Student: The target is an N-acetyltransferase from Microbacteriaceae, possibly just one domain, and the binder is a nanobody.

Target: MSTMIRNEPGQNRYTIALDDQVAGFADYRLEGSRIVFTRTEVDPRRRKAGLAGALVEYALDDVRTSSALTVVPQCTFVAHFIDAHPDYQELVDRG

Starting binder: QVQLVESGGGLVQAGGSLRLSCAASGLVSSIRLTGWFRQAPGKEREFVAAIFRTGFTEYADSVKGRFTISRDNSKNTQYLQMNSLKPEDTAVYYCAAATRVRDLSVEGFDYWGQGTQVTVSS

Computed backbone of the complex, before any changes:
Amino acid sequence: MSTMIRNEPGQNRYTIALDDQVAGFADYRLEGSRIVFTRTEVDPRRRKAGLAGALVEYALDDVRTSSALTVVPQCTFVAHFIDAHPDYQELVDRG
Amino acid sequence: QVQLVESGGGLVQAGGSLRLSCAASGLVSSIRLTGWFRQAPGKEREFVAAIFRTGFTEYADSVKGRFTISRDNSKNTQYLQMNSLKPEDTAVYYCAAATRVRDLSVEGFDYWGQGTQVTVSS
Repeated sequence: MSTMIRNEPGQNRYTIALDDQVAGFADYRLEGSRIVFTRTEVDPRRRKAGLAGALVEYALDDVRTSSALTVVPQCTFVAHFIDAHPDYQELVDRG
Repeated sequence: QVQLVESGGGLVQAGGSLRLSCAASGLVSSIRLTGWFRQAPGKEREFVAAIFRTGFTEYADSVKGRFTISRDNSKNTQYLQMNSLKPEDTAVYYCAAATRVRDLSVEGFDYWGQGTQVTVSS
């Protein structure tokens, strides 16, 4: 049993893999000092409670620690996640 | 810094149940992942179950269907419900926590409790 979440900068996405099979993505676009989260997808066959949330949380934590980028939550899932976890609002306000 | 304290271990007959608790204190808002590992005498510490802050859960194949991990956020406590216990489940059970998700190996966890003994008799 394995779970792996990672940034894939060659494909502009964060991925979550279960047993070495990709189960979901958080797509982004880089615009200067901004990272725009455009789409969050989970494979319907691998959908589990909290899986998309784990992926998005990892991505936001990674942006916080590994960059000075400002987050633009164009994806509604990411926007709702930030609303539910307000300590991530600072990434939107980096400005 | 996070402190973890396990409780609920003991002696139980095969087929019985136990519920382990792990209370967290300190910088608990930094925790992204909590879980349980176990170590039988003469064996390496092995993964049992984990729960992400988002509610996503994973289990070792050997316990899937018998063990359930859960959280009570109001008490900063996570639980491992162990049903249909077998003598092979006899081990010291350790609570673990991570502030960043890496993987579900021993090396992926930053904080550890002291362990609680579970003994399953036949």

Where do they meet?

Tutor: On the target's N-terminal strand and around the helix bearing Ala54, Glu57 and Asp61. All structures and outcomes here are computed, not measured. Numbering is sequential along each chain, not antibody-style.

Student: Binder Arg53, in CDR2, forms a salt bridge with target Glu57. Is the predicted effect of p.Arg53Asn on affinity positive, negative or null?

Tutor: Strongly negative. No reliable pose emerges, probably because short, neutral asparagine cannot replace that charge pair.

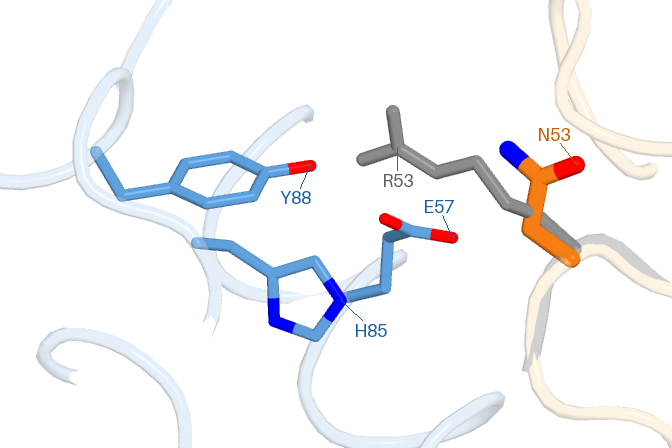
Mutation p.Arg53Asn overlaid on the earlier pose near target Glu57, with the old side chain gray, the new orange and target residues blue. Here and below, any dashes link polar atoms that lie close in one sampled model; the text goes by what most predictions agree on, which may be fewer bonds.

Student: Binder Glu58, in CDR2, rests against target Met1 and hydrogen-bonds to Thr3. Does p.Glu58Asp tend to improve or spoil predicted binding?

Tutor: It improves it, becoming the current lead. Aspartate keeps those contacts and also bonds to Thr3's backbone, which the shorter side chain apparently suits.

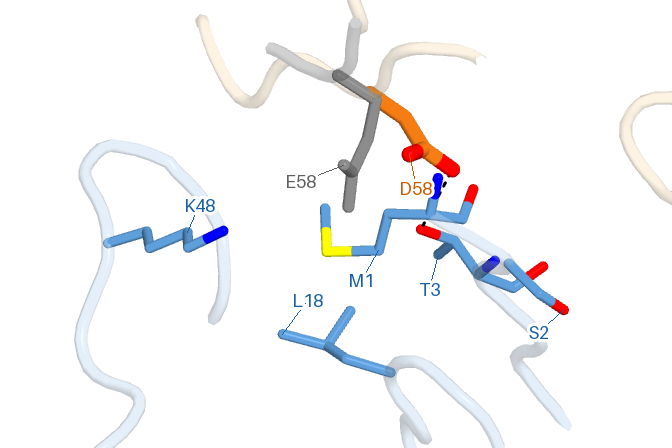
Mutation p.Glu58Asp beside target Met1 and Thr3.

Student: In CDR2, binder Thr54 hydrogen-bonds to the backbone of target Gly50 and Ala54, nestling against them, Gly53 and Phe81. Would p.Thr54Tyr leave binding unaffected?

Tutor: No, predicted binding drops sharply, with no dependable pose. The ring is probably too bulky here.

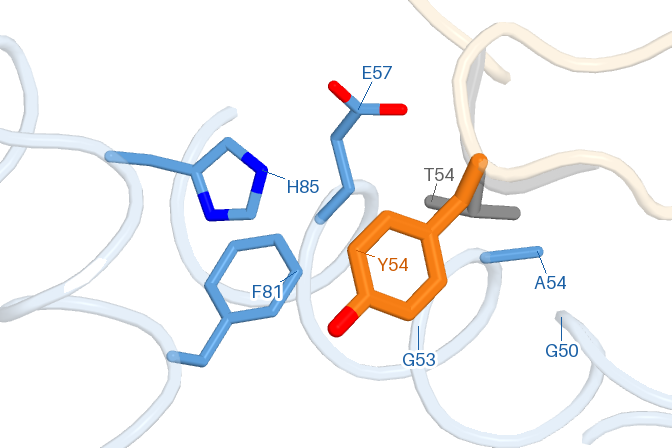
Mutation p.Thr54Tyr near target Gly50, Ala54 and Phe81.

Student: Binder Asp58 holds target Met1 and Thr3. Is the p.Asp58Thr mutant a stronger binder?

Tutor: No, it is predicted to be much weaker. Threonine only grazes them, suggesting its hydroxyl cannot replace the carboxylate.

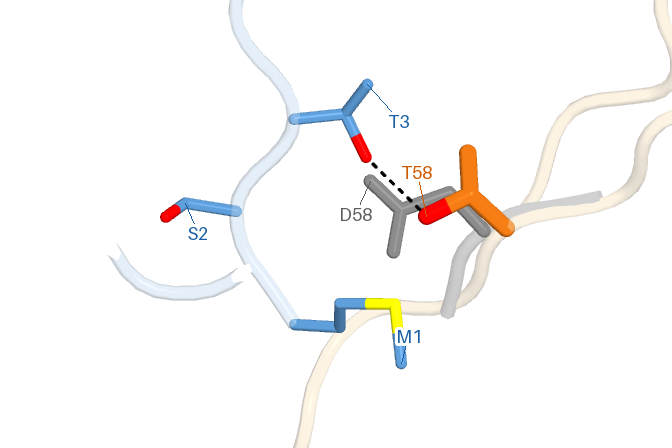
Mutation p.Asp58Thr beside target Met1 and Thr3.

Student: Back at binder Thr54, bonded to the target backbone, what is the modelled effect of p.Thr54Val?

Tutor: Negative, though milder than tyrosine's. Similarly shaped valine keeps the packing but loses the hydrogen bonds, so the hydroxyl probably matters. New CDR3 contacts with target Ile5 and Tyr58 don't compensate.

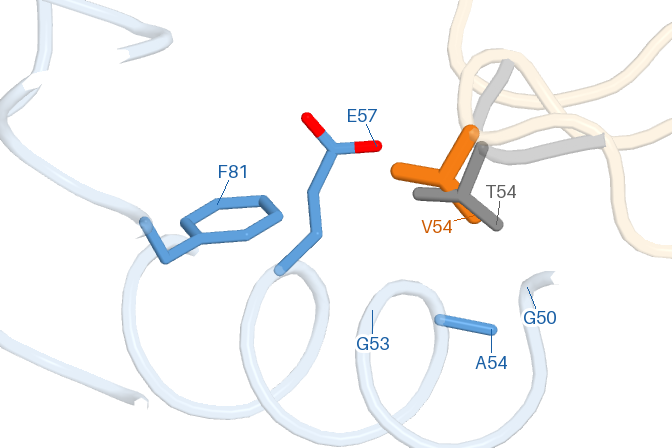
Mutation p.Thr54Val near target Gly50, Ala54 and Phe81.

Student: Does p.Thr54Asp, at that same backbone contact, improve or spoil predicted binding?

Tutor: It spoils it badly, leaving no credible pose. Aspartate probably buries a charge and cannot donate hydrogen bonds to backbone carbonyls.

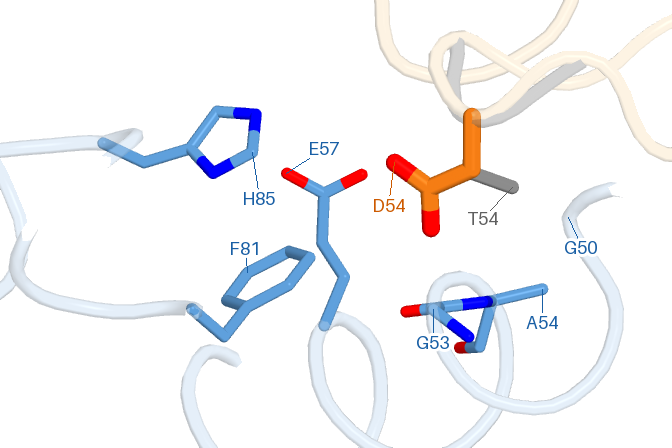
Mutation p.Thr54Asp overlaid on the earlier pose near target Gly50 and Ala54.

Student: Binder Phe52, in CDR2, lies against target Ala54. Would p.Phe52Leu leave binding unchanged?

Tutor: No, expected binding falls steeply, and the pose is uncertain. Hydrophobicity alone seems insufficient; the broad, flat ring may be needed.

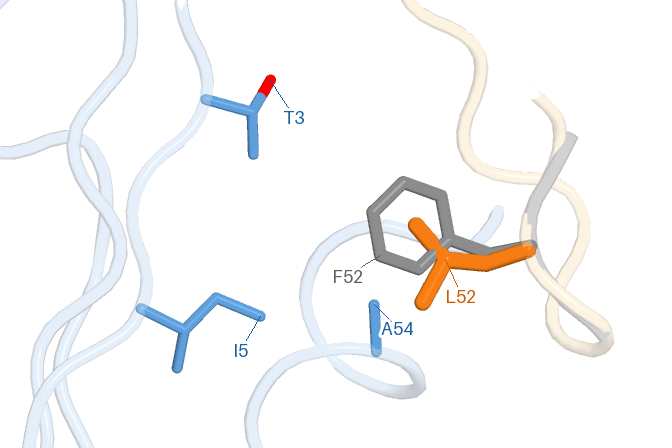
Mutation p.Phe52Leu overlaid on the earlier pose near target Ala54.

Student: Next come p.Phe52His, p.Arg53Tyr, p.Thr54Ile and p.Leu104Val together. The CDR2 residues contact target Ala54, Glu57 and the Gly50 region, while CDR3's Leu104 brushes Thr3. Is this mutant stronger?

Tutor: No, far weaker by prediction, without a trustworthy pose. Removing the salt bridge and hydroxyl plausibly hurts, but no single mutation can be blamed.

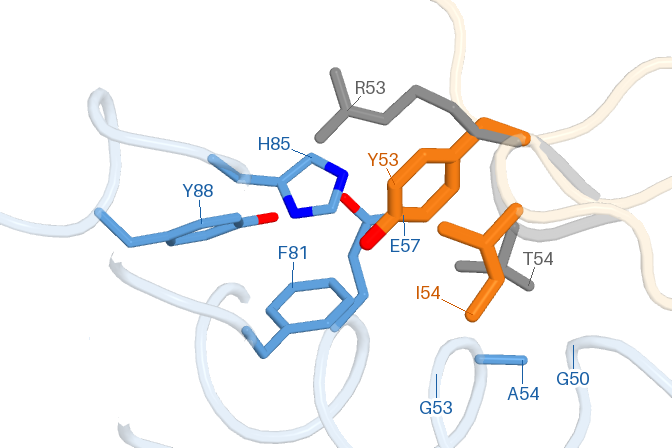
Mutations p.Thr54Ile and p.Arg53Tyr overlaid on the earlier pose near target Ala54, Glu57 and Phe81.

Student: Binder Asp58 hydrogen-bonds to target Thr3. Is p.Asp58Ile positive, negative or null?

Tutor: Strongly negative in the prediction. Isoleucine makes no lasting contact, presumably for lack of a polar group, and binder Thr54 loses target Phe81.

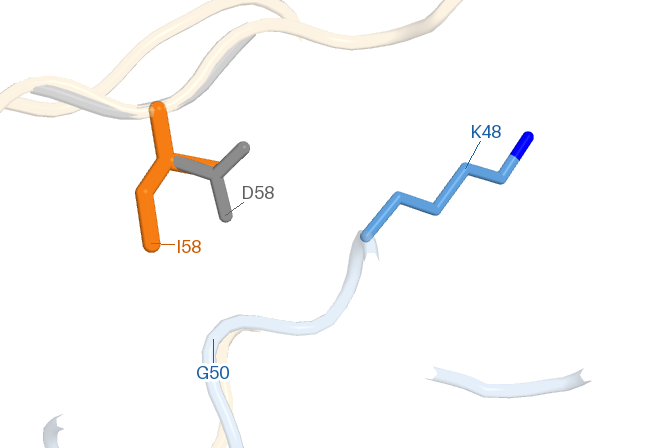
Mutation p.Asp58Ile near target Lys48 and Gly50, with the old binder overlaid on the new pose.

Student: In CDR1, binder Arg32 forms salt bridges with target Glu57 and Asp61 and hydrogen-bonds to Tyr88, near positively charged Arg64. Binder Gly55 skims target Ala49 and Gly50, Asp58 holds Met1 and Thr3, and Leu104 brushes Thr3. Do p.Arg32Lys, p.Gly55Arg, p.Asp58Leu and p.Leu104Lys together improve or spoil binding?

Tutor: They are predicted to spoil it severely. Lys32 loses the Glu57 salt bridge, and Leu58 trades the Thr3 bonds for contact with target Met4. Arg55 skims Ala49, and Lys104 meets Met1. The lost polar contacts may be responsible, though no mutation is isolated.

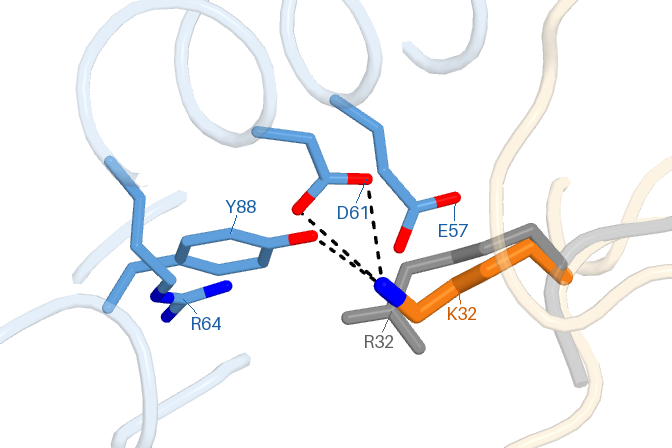
Mutation p.Arg32Lys among target Glu57, Asp61, Arg64 and Tyr88.

Student: With binder Arg32 bridging target Glu57 and Asp61, would p.Arg32Tyr leave binding unaffected?

Tutor: No, computed binding plunges, with no convincing pose. That acidic patch probably needs a positive partner.

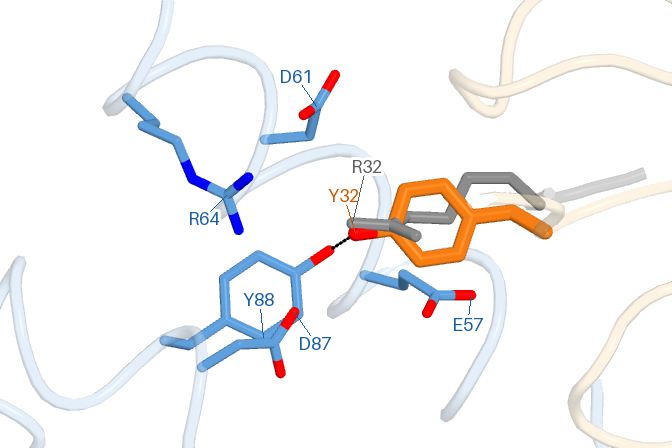
Mutation p.Arg32Tyr near target Glu57, Asp61 and Tyr88.

Student: Binder Val101, in CDR3, only grazes target Tyr58. Is the p.Val101Asp mutant stronger?

Tutor: No, it is predicted to be much weaker, with no settled pose. So faint a contact doesn't explain that; perhaps the acidic helix repels the new charge.

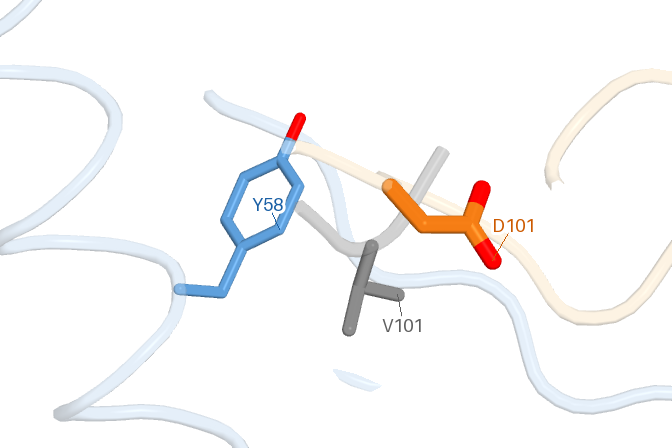
Mutation p.Val101Asp near target Tyr58.

Student: At that same light contact with target Tyr58, what is the predicted effect of p.Val101Pro?

Tutor: Positive, making it the current lead. Proline still only grazes Tyr58, but binder Arg102 gains backbone hydrogen bonding with target Ile5 and leans on Tyr58, while binder Leu104 settles against target Thr3. Proline may stiffen CDR3 in a helpful shape.

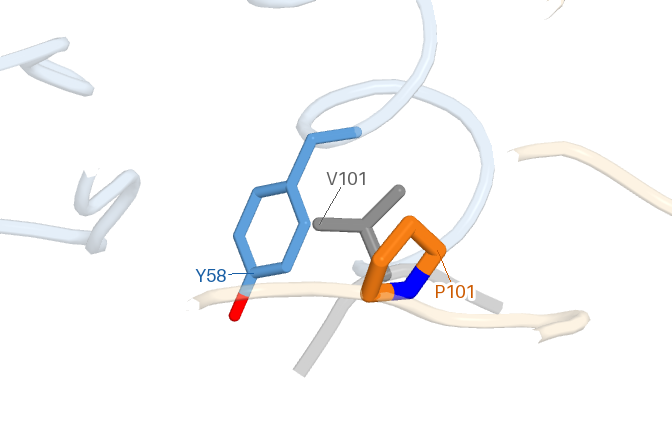
Mutation p.Val101Pro near target Tyr58.

Student: Binder Val28 and Leu33, in CDR1, make no persistent contact. CDR2's Phe56 sits against target Leu18, Lys48, Gly50 and Leu51, and CDR3's Asp103 brushes Thr3 and Met4. Do p.Val28Ile, p.Leu33Ala, p.Phe56Tyr and p.Asp103Ile together improve or spoil binding?

Tutor: They improve predicted binding, and all enter the current lead. Tyr56 hydrogen-bonds to target Thr3 and gains Ala54 while losing Leu18. Ile103 rests on target Met4, Ile28 and Ala33 stay clear, and binder Thr54 stops packing against target Ala54. The new hydroxyl and hydrophobic contact may help, but credit cannot be divided.

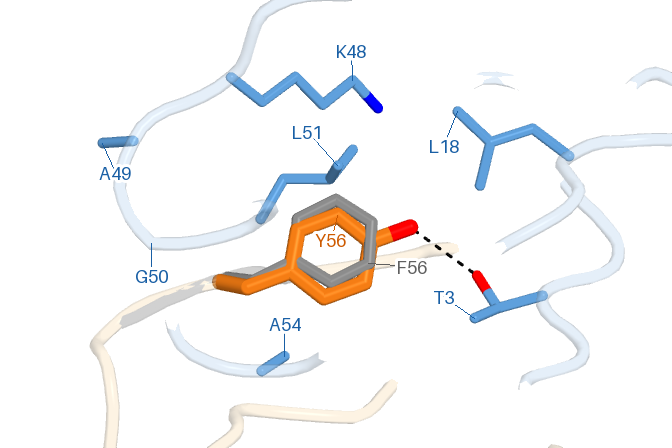
Mutation p.Phe56Tyr among target Thr3, Lys48, Leu51 and Ala54.

Student: Binder Phe52 still covers target Ala54. Would p.Phe52Asn leave binding as it is?

Tutor: No, predicted binding drops greatly, and no clear pose remains. As with leucine, losing the large ring is the likely cause.

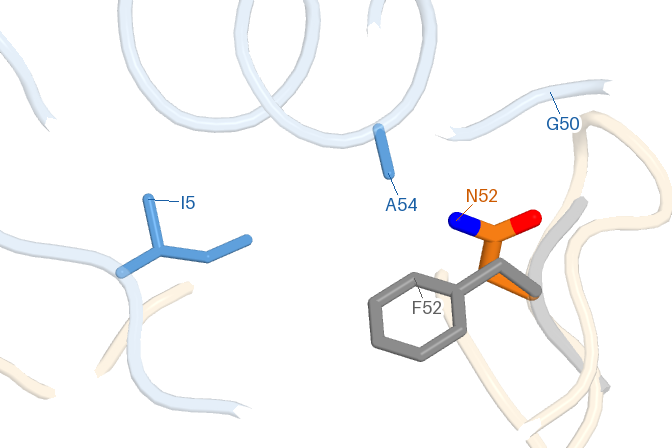
Mutation p.Phe52Asn overlaid on the earlier pose near target Ala54.

Student: Binder Arg53 pairs with target Glu57, Tyr56 and Asp58 bond to Thr3, and Arg102 contacts Ile5 and Tyr58. Is a mutant with p.Arg53Lys, p.Tyr56Lys, p.Asp58Gly and p.Arg102Ser stronger?

Tutor: No, it is expected to be far weaker, and cannot be placed reliably. Losing the side chains holding Thr3 could contribute, but the effects are inseparable.

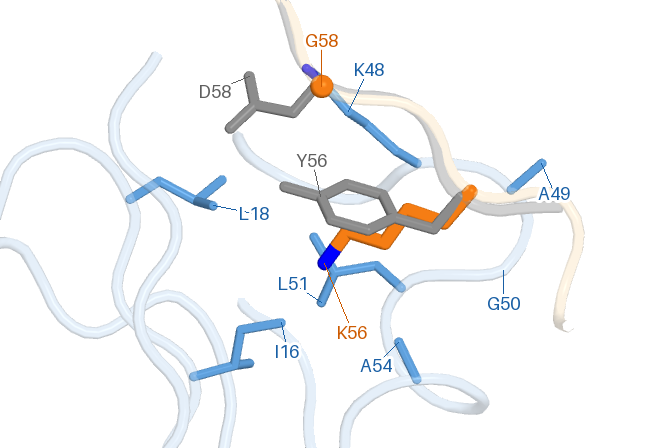
Mutations p.Tyr56Lys and p.Asp58Gly overlaid on the earlier pose near target Leu18, Lys48 and Leu51.

Student: Which design is best overall?

Tutor: The current lead, carrying p.Val28Ile, p.Leu33Ala, p.Phe56Tyr, p.Glu58Asp, p.Val101Pro and p.Asp103Ile. It is predicted to bind far better than the start, with a confidently modelled interface.

Final binder: QVQLVESGGGLVQAGGSLRLSCAASGLISSIRATGWFRQAPGKEREFVAAIFRTGYTDYADSVKGRFTISRDNSKNTQYLQMNSLKPEDTAVYYCAAATRPRILSVEGFDYWGQGTQVTVSS

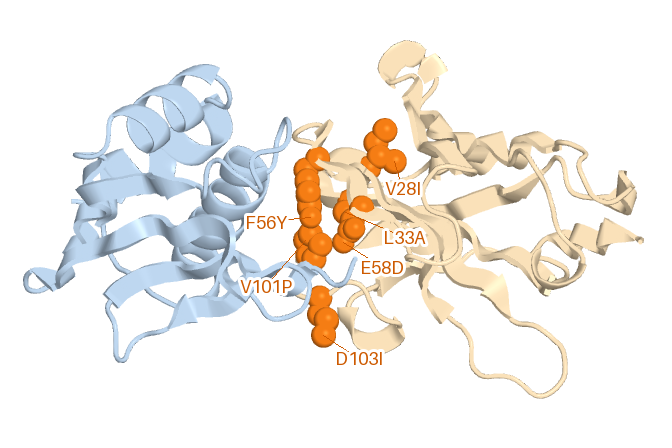
The final complex, with the target pale blue, the binder pale orange and side chains differing from the start as orange spheres.

Student: So what does this target want from a binder?

Tutor: The predictions favor positive charge facing its acidic helix: binder Arg32 and Arg53 at target Glu57, with Arg32 also reaching Asp61. Binder Arg100 pairs with target Asp62, though it is never varied. Near target Gly50 and Ala54, they favor Phe52's ring and Thr54's small, hydroxyl-bearing side chain.

At the target's N-terminal strand, they favor binder Asp58's short carboxylate on Thr3, and Pro101, with CDR3 bonding backbone to backbone with target Thr3 and Ile5. Binder Tyr56 and Ile103 fit there too, though supported only as part of a group.

They disfavor neutralizing binder positions 32 or 53, removing the ring at 52, adding bulk or charge or losing the hydroxyl at 54, dropping the carboxylate at 58, and putting aspartate at 101.